Designing a minibinder against RsmD

The target is 16S rRNA (Guanine(966)-N(2))-methyltransferase RsmD from Verrucomicrobiales.

Target sequence: MRIISGTAGKRTLQVPKAVTRPSTDRLREALFSILSHRMEGARVLDLFAGSGALGLECLSRGAKSCDFVDDSREAGRVIRRNLKSLGLQGGSMNERDVFGFLRGGVGPYDLVFADPPYYQSRGDRDFIAELLQHETLPQMVAEDALLVLEDPPANRRDGLEEGTCWSLLDRRKYGSCGILFYQRVLNP

Starting binder sequence: MDRRDRRDEEERRELLEILESQVILDAAFLIAKAARRYKLSREDVEELEEAFEEMRRRHPIEDEEEFDEFMEYFLRYLNRFVEEALRERRRRR

Every structure and binding outcome here comes from a computational prediction, and none has been measured in an experiment.

Step 1. What happens when the binder takes the mutations S21Y and A32Q? In its first helix, S21 rests against target I34 and hydrogen-bonds to target D170 and R172, while A32 lies against target D144 and L186. Prediction: Affinity decreases sharply, and the variant cannot be placed reliably on the target. Both mutations enlarge a small interface residue, so crowding is a likely cause, though either could be responsible. The starting design remains the current lead.

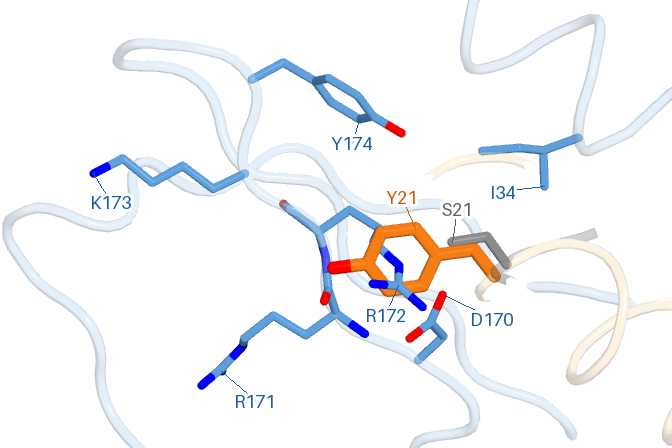
S21Y, overlaid on the earlier design's pose near target I34, D170 and R172, with the old side chain gray, the new one orange and target residues blue. Dashes in these pictures mark polar contacts in a single prediction; a bond that most other predictions lack is treated as absent in the text.

Step 2. How does the binder respond to L25V and E66D? L25 presses against target L146 and F181, and its backbone hydrogen-bonds to target R38. E66, in the third helix, has no lasting contact with the target. Prediction: Affinity is about unchanged. V25 keeps the backbone bond and F181, gives up L146, and meets target I34 and R38. Elsewhere, binder E17 pairs with target R172 and binder S21 bonds to target Y174, but binder R56 nears the similarly charged R172. D66 stays off the interface. A smaller hydrophobic residue seems tolerable at 25, but neither mutation is kept.

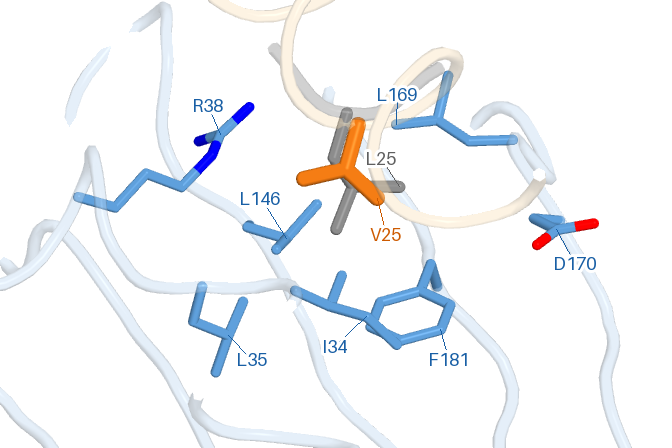
L25V with surrounding target residues, including I34, R38, L146 and F181.

Step 3. What should we expect from E14L with K39H? Binder E14 forms a salt bridge with target R26, while K39 sits in a loop with no regular target partner. Prediction: The pair is expected to hurt badly, and no dependable binding arrangement emerges. Leucine cannot pair with arginine's positive charge, which makes the lost salt bridge the likelier explanation, although K39H is not tested separately. The current lead stands.

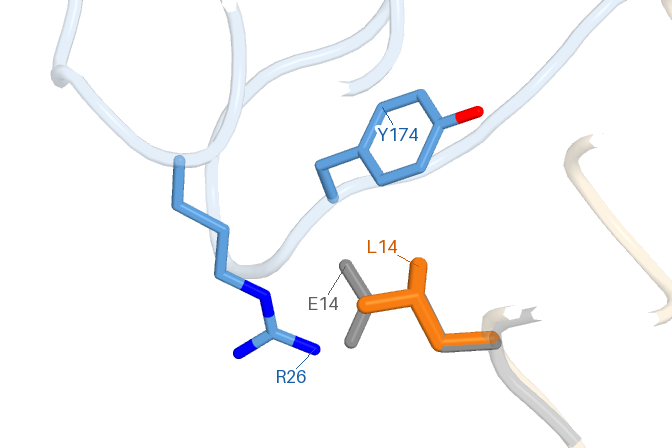
E14L, overlaid on the earlier design's pose beside target R26 and Y174.

Step 4. How do R13E and Q22M fare together? Binder R13 makes no consistent target contact. Q22 lies against target I34 and hydrogen-bonds to target S36. Prediction: This variant is a better predicted binder and becomes the current lead. M22 gives up the hydrogen bond and lies against target S33 and I34, while E13 remains out of contact. A flexible, nonpolar methionine plausibly suits the isoleucine surface better than an amide does, but the charge reversal at 13 may also contribute.

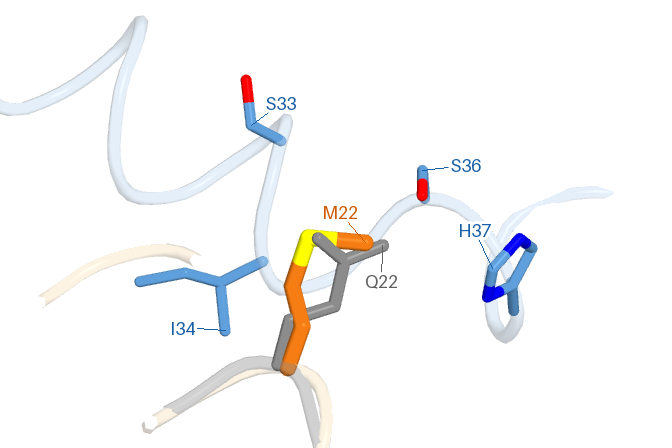
Q22M beside target S33, I34, S36 and H37.

Step 5. What follows from M22N and F29V? Binder M22 covers target S33 and I34, and F29 leans on target R38 and D144. Prediction: Affinity falls steeply, leaving no trustworthy model of the complex, and both mutations are dropped. Asparagine is short and polar, and valine has little of phenylalanine's reach and is less comfortable in a helix. Either could leave part of the target surface uncovered.

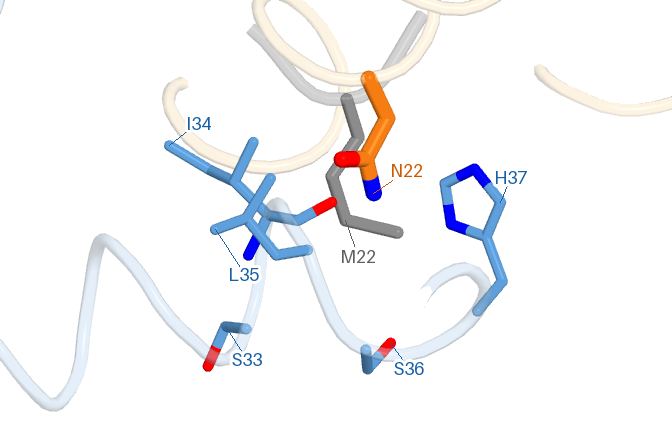
M22N among target residues S33 through H37.

Step 6. What about E20G with F67Y? Binder E20 lies along target R172 and forms a salt bridge with it. F67, in the third helix, only grazes target H37. Prediction: Binding is essentially level with the current lead, which stays. G20 retains just a glancing contact with R172, and Y67 brushes H37 as before. The salt bridge at 20 appears dispensable here, a reminder that an attractive-looking charge pair need not contribute much.

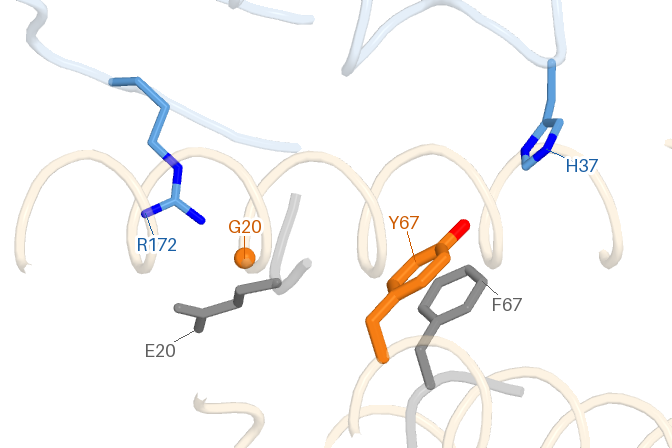
E20G and F67Y with target R172 and H37.

Step 7. Where do K33Y and F67I take the design? Binder K33 has a salt bridge to target D144, and F67 lightly brushes target H37. Prediction: The result is a much poorer predicted binder and is set aside. Neither new residue holds a contact with the target, and binder D26 stops resting against H37. Losing the positive partner of D144 may matter, as may loosening the contacts around H37, but the two effects cannot be separated.

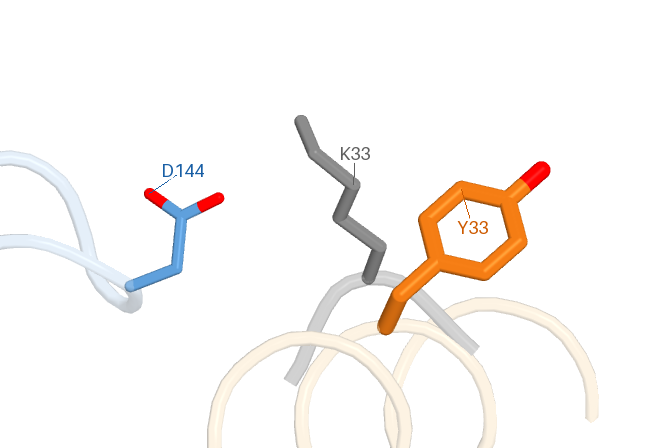
K33Y beside target D144.

Step 8. What is the effect of E14D and E17S? Binder E14 pairs with target R26, while E17 only skims target R172, K173 and Y174. Prediction: Affinity increases, and both mutations enter the current lead. D14 keeps the salt bridge and also contacts Y174, while S17 sits against that tyrosine and hydrogen-bonds to it. Binder E10 gains a salt bridge to R26 as well, and binder R42 meets target N187. The shorter side chains may let the helix settle closer to the target, though the credit belongs to the pair.

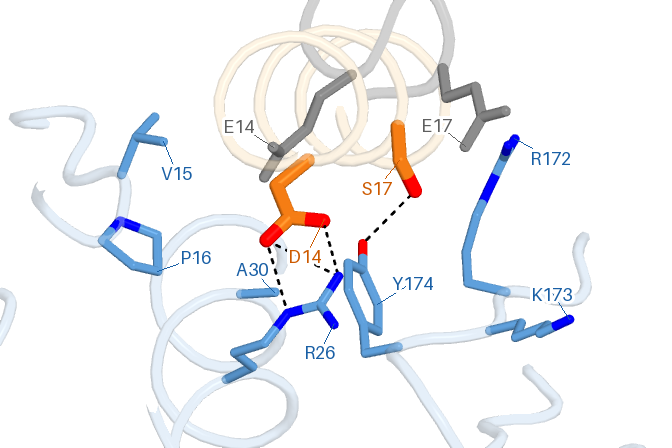
E14D and E17S among target residues including R26, A30, R172 and Y174.

Step 9. How does the current lead take R7E and D14E? Binder R7 touches target A18, and D14 pairs with target R26 while touching Y174. Prediction: There is no appreciable change, and the mutations are not retained. E7 contacts target V19, and E14 touches target V15 while preserving the R26 salt bridge. Binder S17 loses its hydrogen bond to Y174, E10 fits less closely against R26, and R42 leaves target N187. Either acid seems workable at 14 in this setting, suggesting that charge matters more than length.

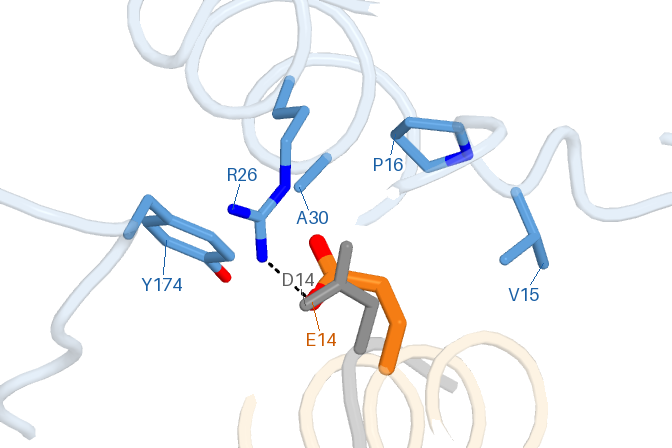
D14E with target V15, P16, R26, A30 and Y174.

Step 10. What do A32L and K33E do? Binder A32 fits against target D144 and L186, and K33 forms a salt bridge with D144. Prediction: They are expected to hurt greatly, with no reliable placement of the binder, so the current lead is unchanged. Glutamate would face a like charge at D144, and leucine may be too bulky. This echoes A32Q in step 1, although neither enlargement is tested alone.

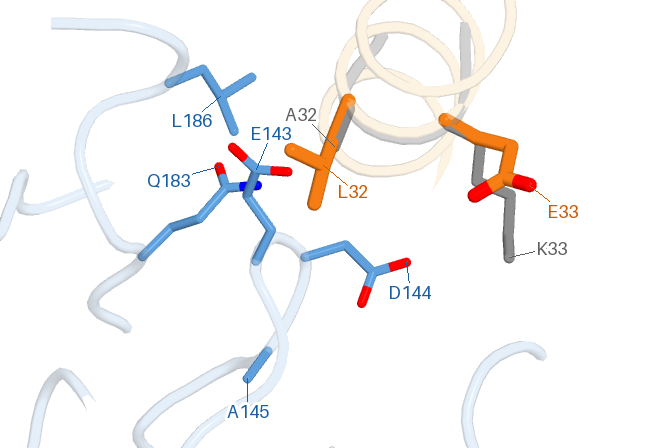
A32L and K33E, overlaid on the earlier design's pose near target E143, D144 and L186.

Step 11. What comes of combining S17E, E20N and F29R? Binder S17 hydrogen-bonds to target Y174, E20 pairs with target R172, and F29 rests on target R38 and D144. Prediction: Affinity decreases substantially, and the set is discarded. E17 contacts R172 in place of Y174, and N20 scarcely reaches R172. R29 forms a salt bridge with D144 and a hydrogen bond to the backbone of target H37, but lies against the positive R38. Binder K33 loses its salt bridge, D26 fits less closely against H37, and R42 leaves target N187. Since glycine is tolerated at 20, that lost charge seems an insufficient explanation, but no single mutation can be blamed.

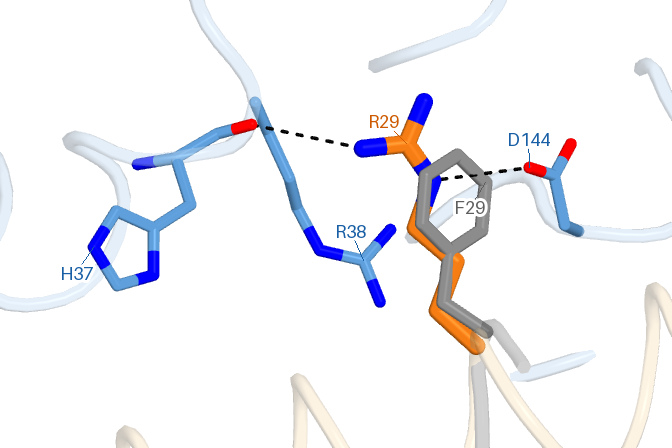
F29R with target H37, R38 and D144.

Step 12. How will F29M and R36E turn out? Binder F29 lies against target R38 and D144, and binder R36 just brushes target E143. Prediction: The variant binds about as well as the current lead and does not replace it. M29 keeps both of phenylalanine's partners, E36 rests against E143 despite their shared charge, and binder R42 loses touch with target N187. Position 29 apparently needs no aromatic ring, so reach may be what counts.

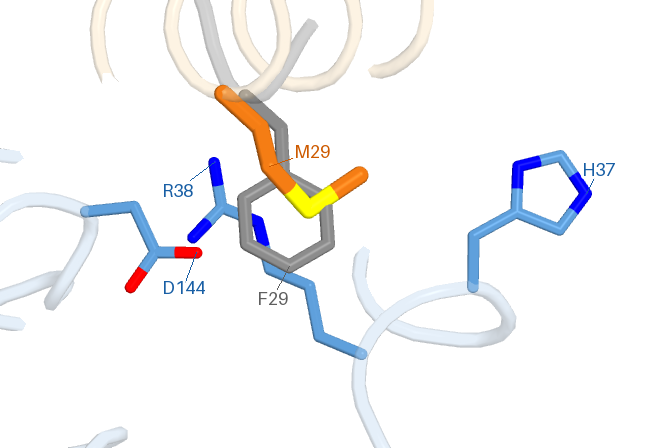
F29M with target H37, R38 and D144.

Step 13. What happens with I18E, M22F and R36N? Binder I18 sits on target A30 and I34, M22 also contacts I34, and binder R36 grazes target E143. Prediction: This is a far poorer predicted binder, with no dependable docked structure, and nothing is carried forward. Placing a charge against a nonpolar patch is the likeliest problem, and a rigid ring at 22 may also fit badly. Position 36 is less suspect, given its tolerance in step 12.

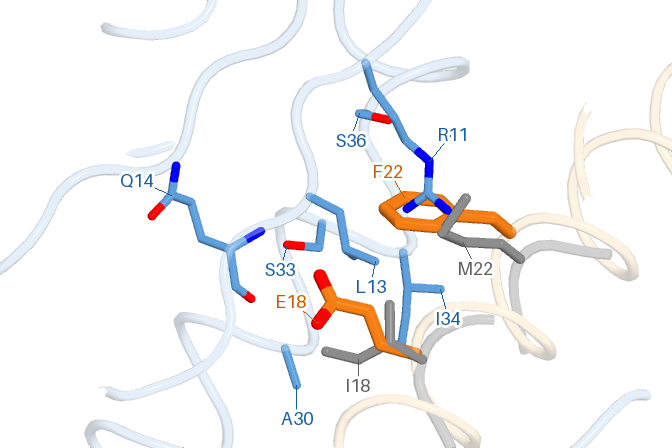
I18E and M22F, overlaid on the earlier design's pose near target A30, S33, I34 and S36.

Step 14. What about F29R together with R36K and V45I? Binder F29 contacts target R38 and D144, binder R36 skims target E143, and V45, in the second helix, touches target L186. Prediction: The combination is expected to help, and it becomes the current lead. R29 again pairs with D144 and bonds to the backbone of target H37, despite the nearby positive R38. K36 still only brushes E143, and I45 offers L186 a larger nonpolar side chain. As in step 11, binder K33 loses its salt bridge, D26 eases away from H37, and R42 leaves target N187. Arginine may take over the lysine's role at D144. Its presence in both variants suggests that the earlier drop involves the mutations at 17 and 20, but does not show that it causes this gain.

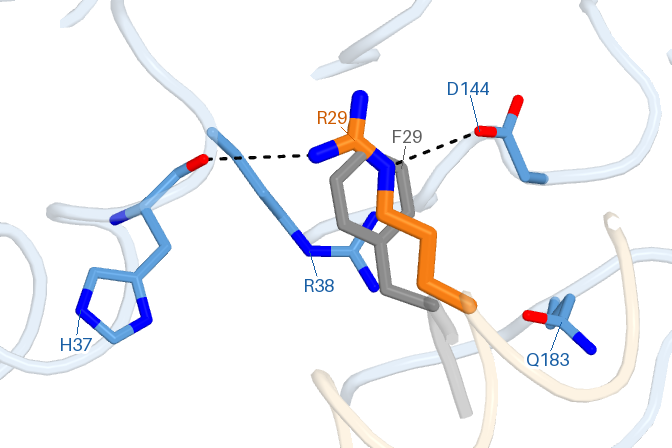
F29R among target H37, R38, D144 and Q183.

Step 15. What do we expect of R6G and D63T? Neither binder R6, early in the first helix, nor D63, in a loop, has a persistent target contact. Prediction: Affinity drops markedly, and the current lead stays. The new residues also remain off the target, while binder R42 loses its hydrogen bond to the backbone of target L186. The contacts hardly explain so large a drop. Glycine's tendency to destabilize helices is one possibility.

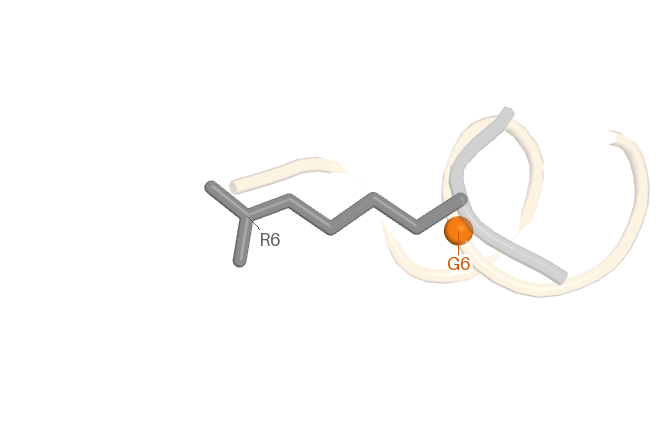
R6G, with the old binder overlaid on the new pose and no target residue near enough to draw.

Step 16. How does the binder fare with D14E and S17E? Binder D14 pairs with target R26 and touches Y174, and S17 hydrogen-bonds to that tyrosine. Prediction: The pair is expected to hurt severely, the binder has no reliable position on the target, and neither mutation is kept. D14E is tolerated in step 9, whereas S17E also accompanies the drop in step 11, so suspicion falls on 17. Yet the starting design docks with both glutamates, so their effect probably depends on the rest of the sequence.

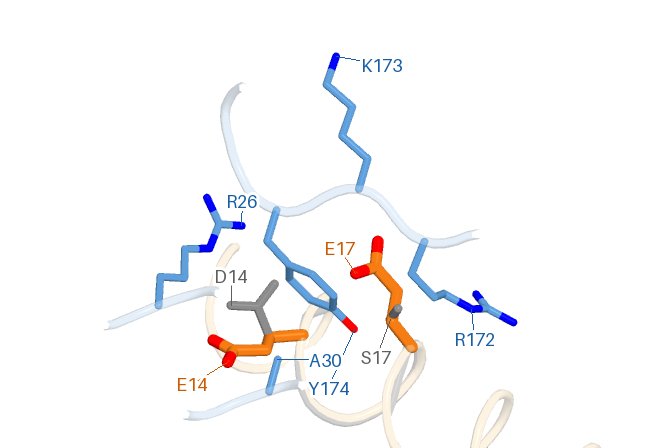
D14E and S17E, overlaid on the earlier design's pose near target R26, R172 and Y174.

The best design overall comes from step 14 and carries R13E, E14D, E17S, Q22M, F29R, R36K and V45I. It is a far better predicted binder than the start, with a confidently modelled interface.

Final binder sequence: MDRRDRRDEEEREDLLSILESMVILDAARLIAKAAKRYKLSREDIEELEEAFEEMRRRHPIEDEEEFDEFMEYFLRYLNRFVEEALRERRRRR

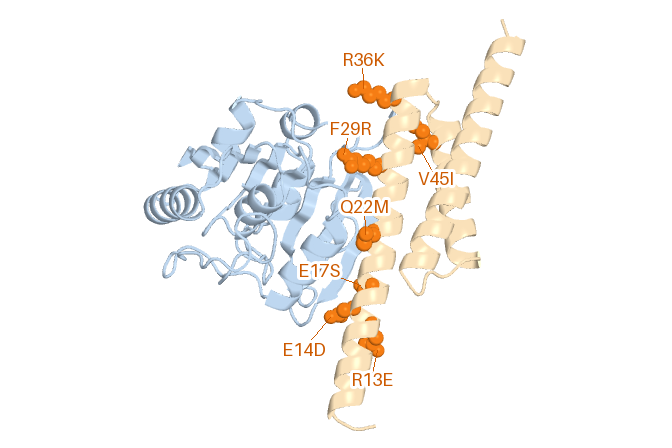
The whole final complex, with the target pale blue, the binder pale orange and the side chains that differ from the start as orange spheres.

What does this target want from a binder? The predictions favor an interface carried mainly by the first helix. At one end, they favor acids at binder positions 10 and 14 facing target R26, and a small hydrogen-bonding residue at 17 beside target Y174. In the middle, nonpolar binder residues I18, M22, I24, L25 and A28 cover target A30, I34, L146, L169 and F181, while a small serine at 21 bonds to target D170 and R172.

Farther along, the predictions favor a long side chain at binder 29, alanine at 32, and a positive charge within reach of target D144, supplied from 29 or 33. Binder D26 bonds to target H37, and binder R42 and I45 hold target L186 from the second helix. Binder positions 20 and 36 appear more forgiving.

The predictions argue against bulk at binder 21 or 32, charge at 18, a nonpolar residue at 14, shortened side chains at 22 and 29, an acid at 33, and a return to glutamate at 17. Even mutations away from the interface call for care. Because every step combines mutations, each of these preferences remains an inference.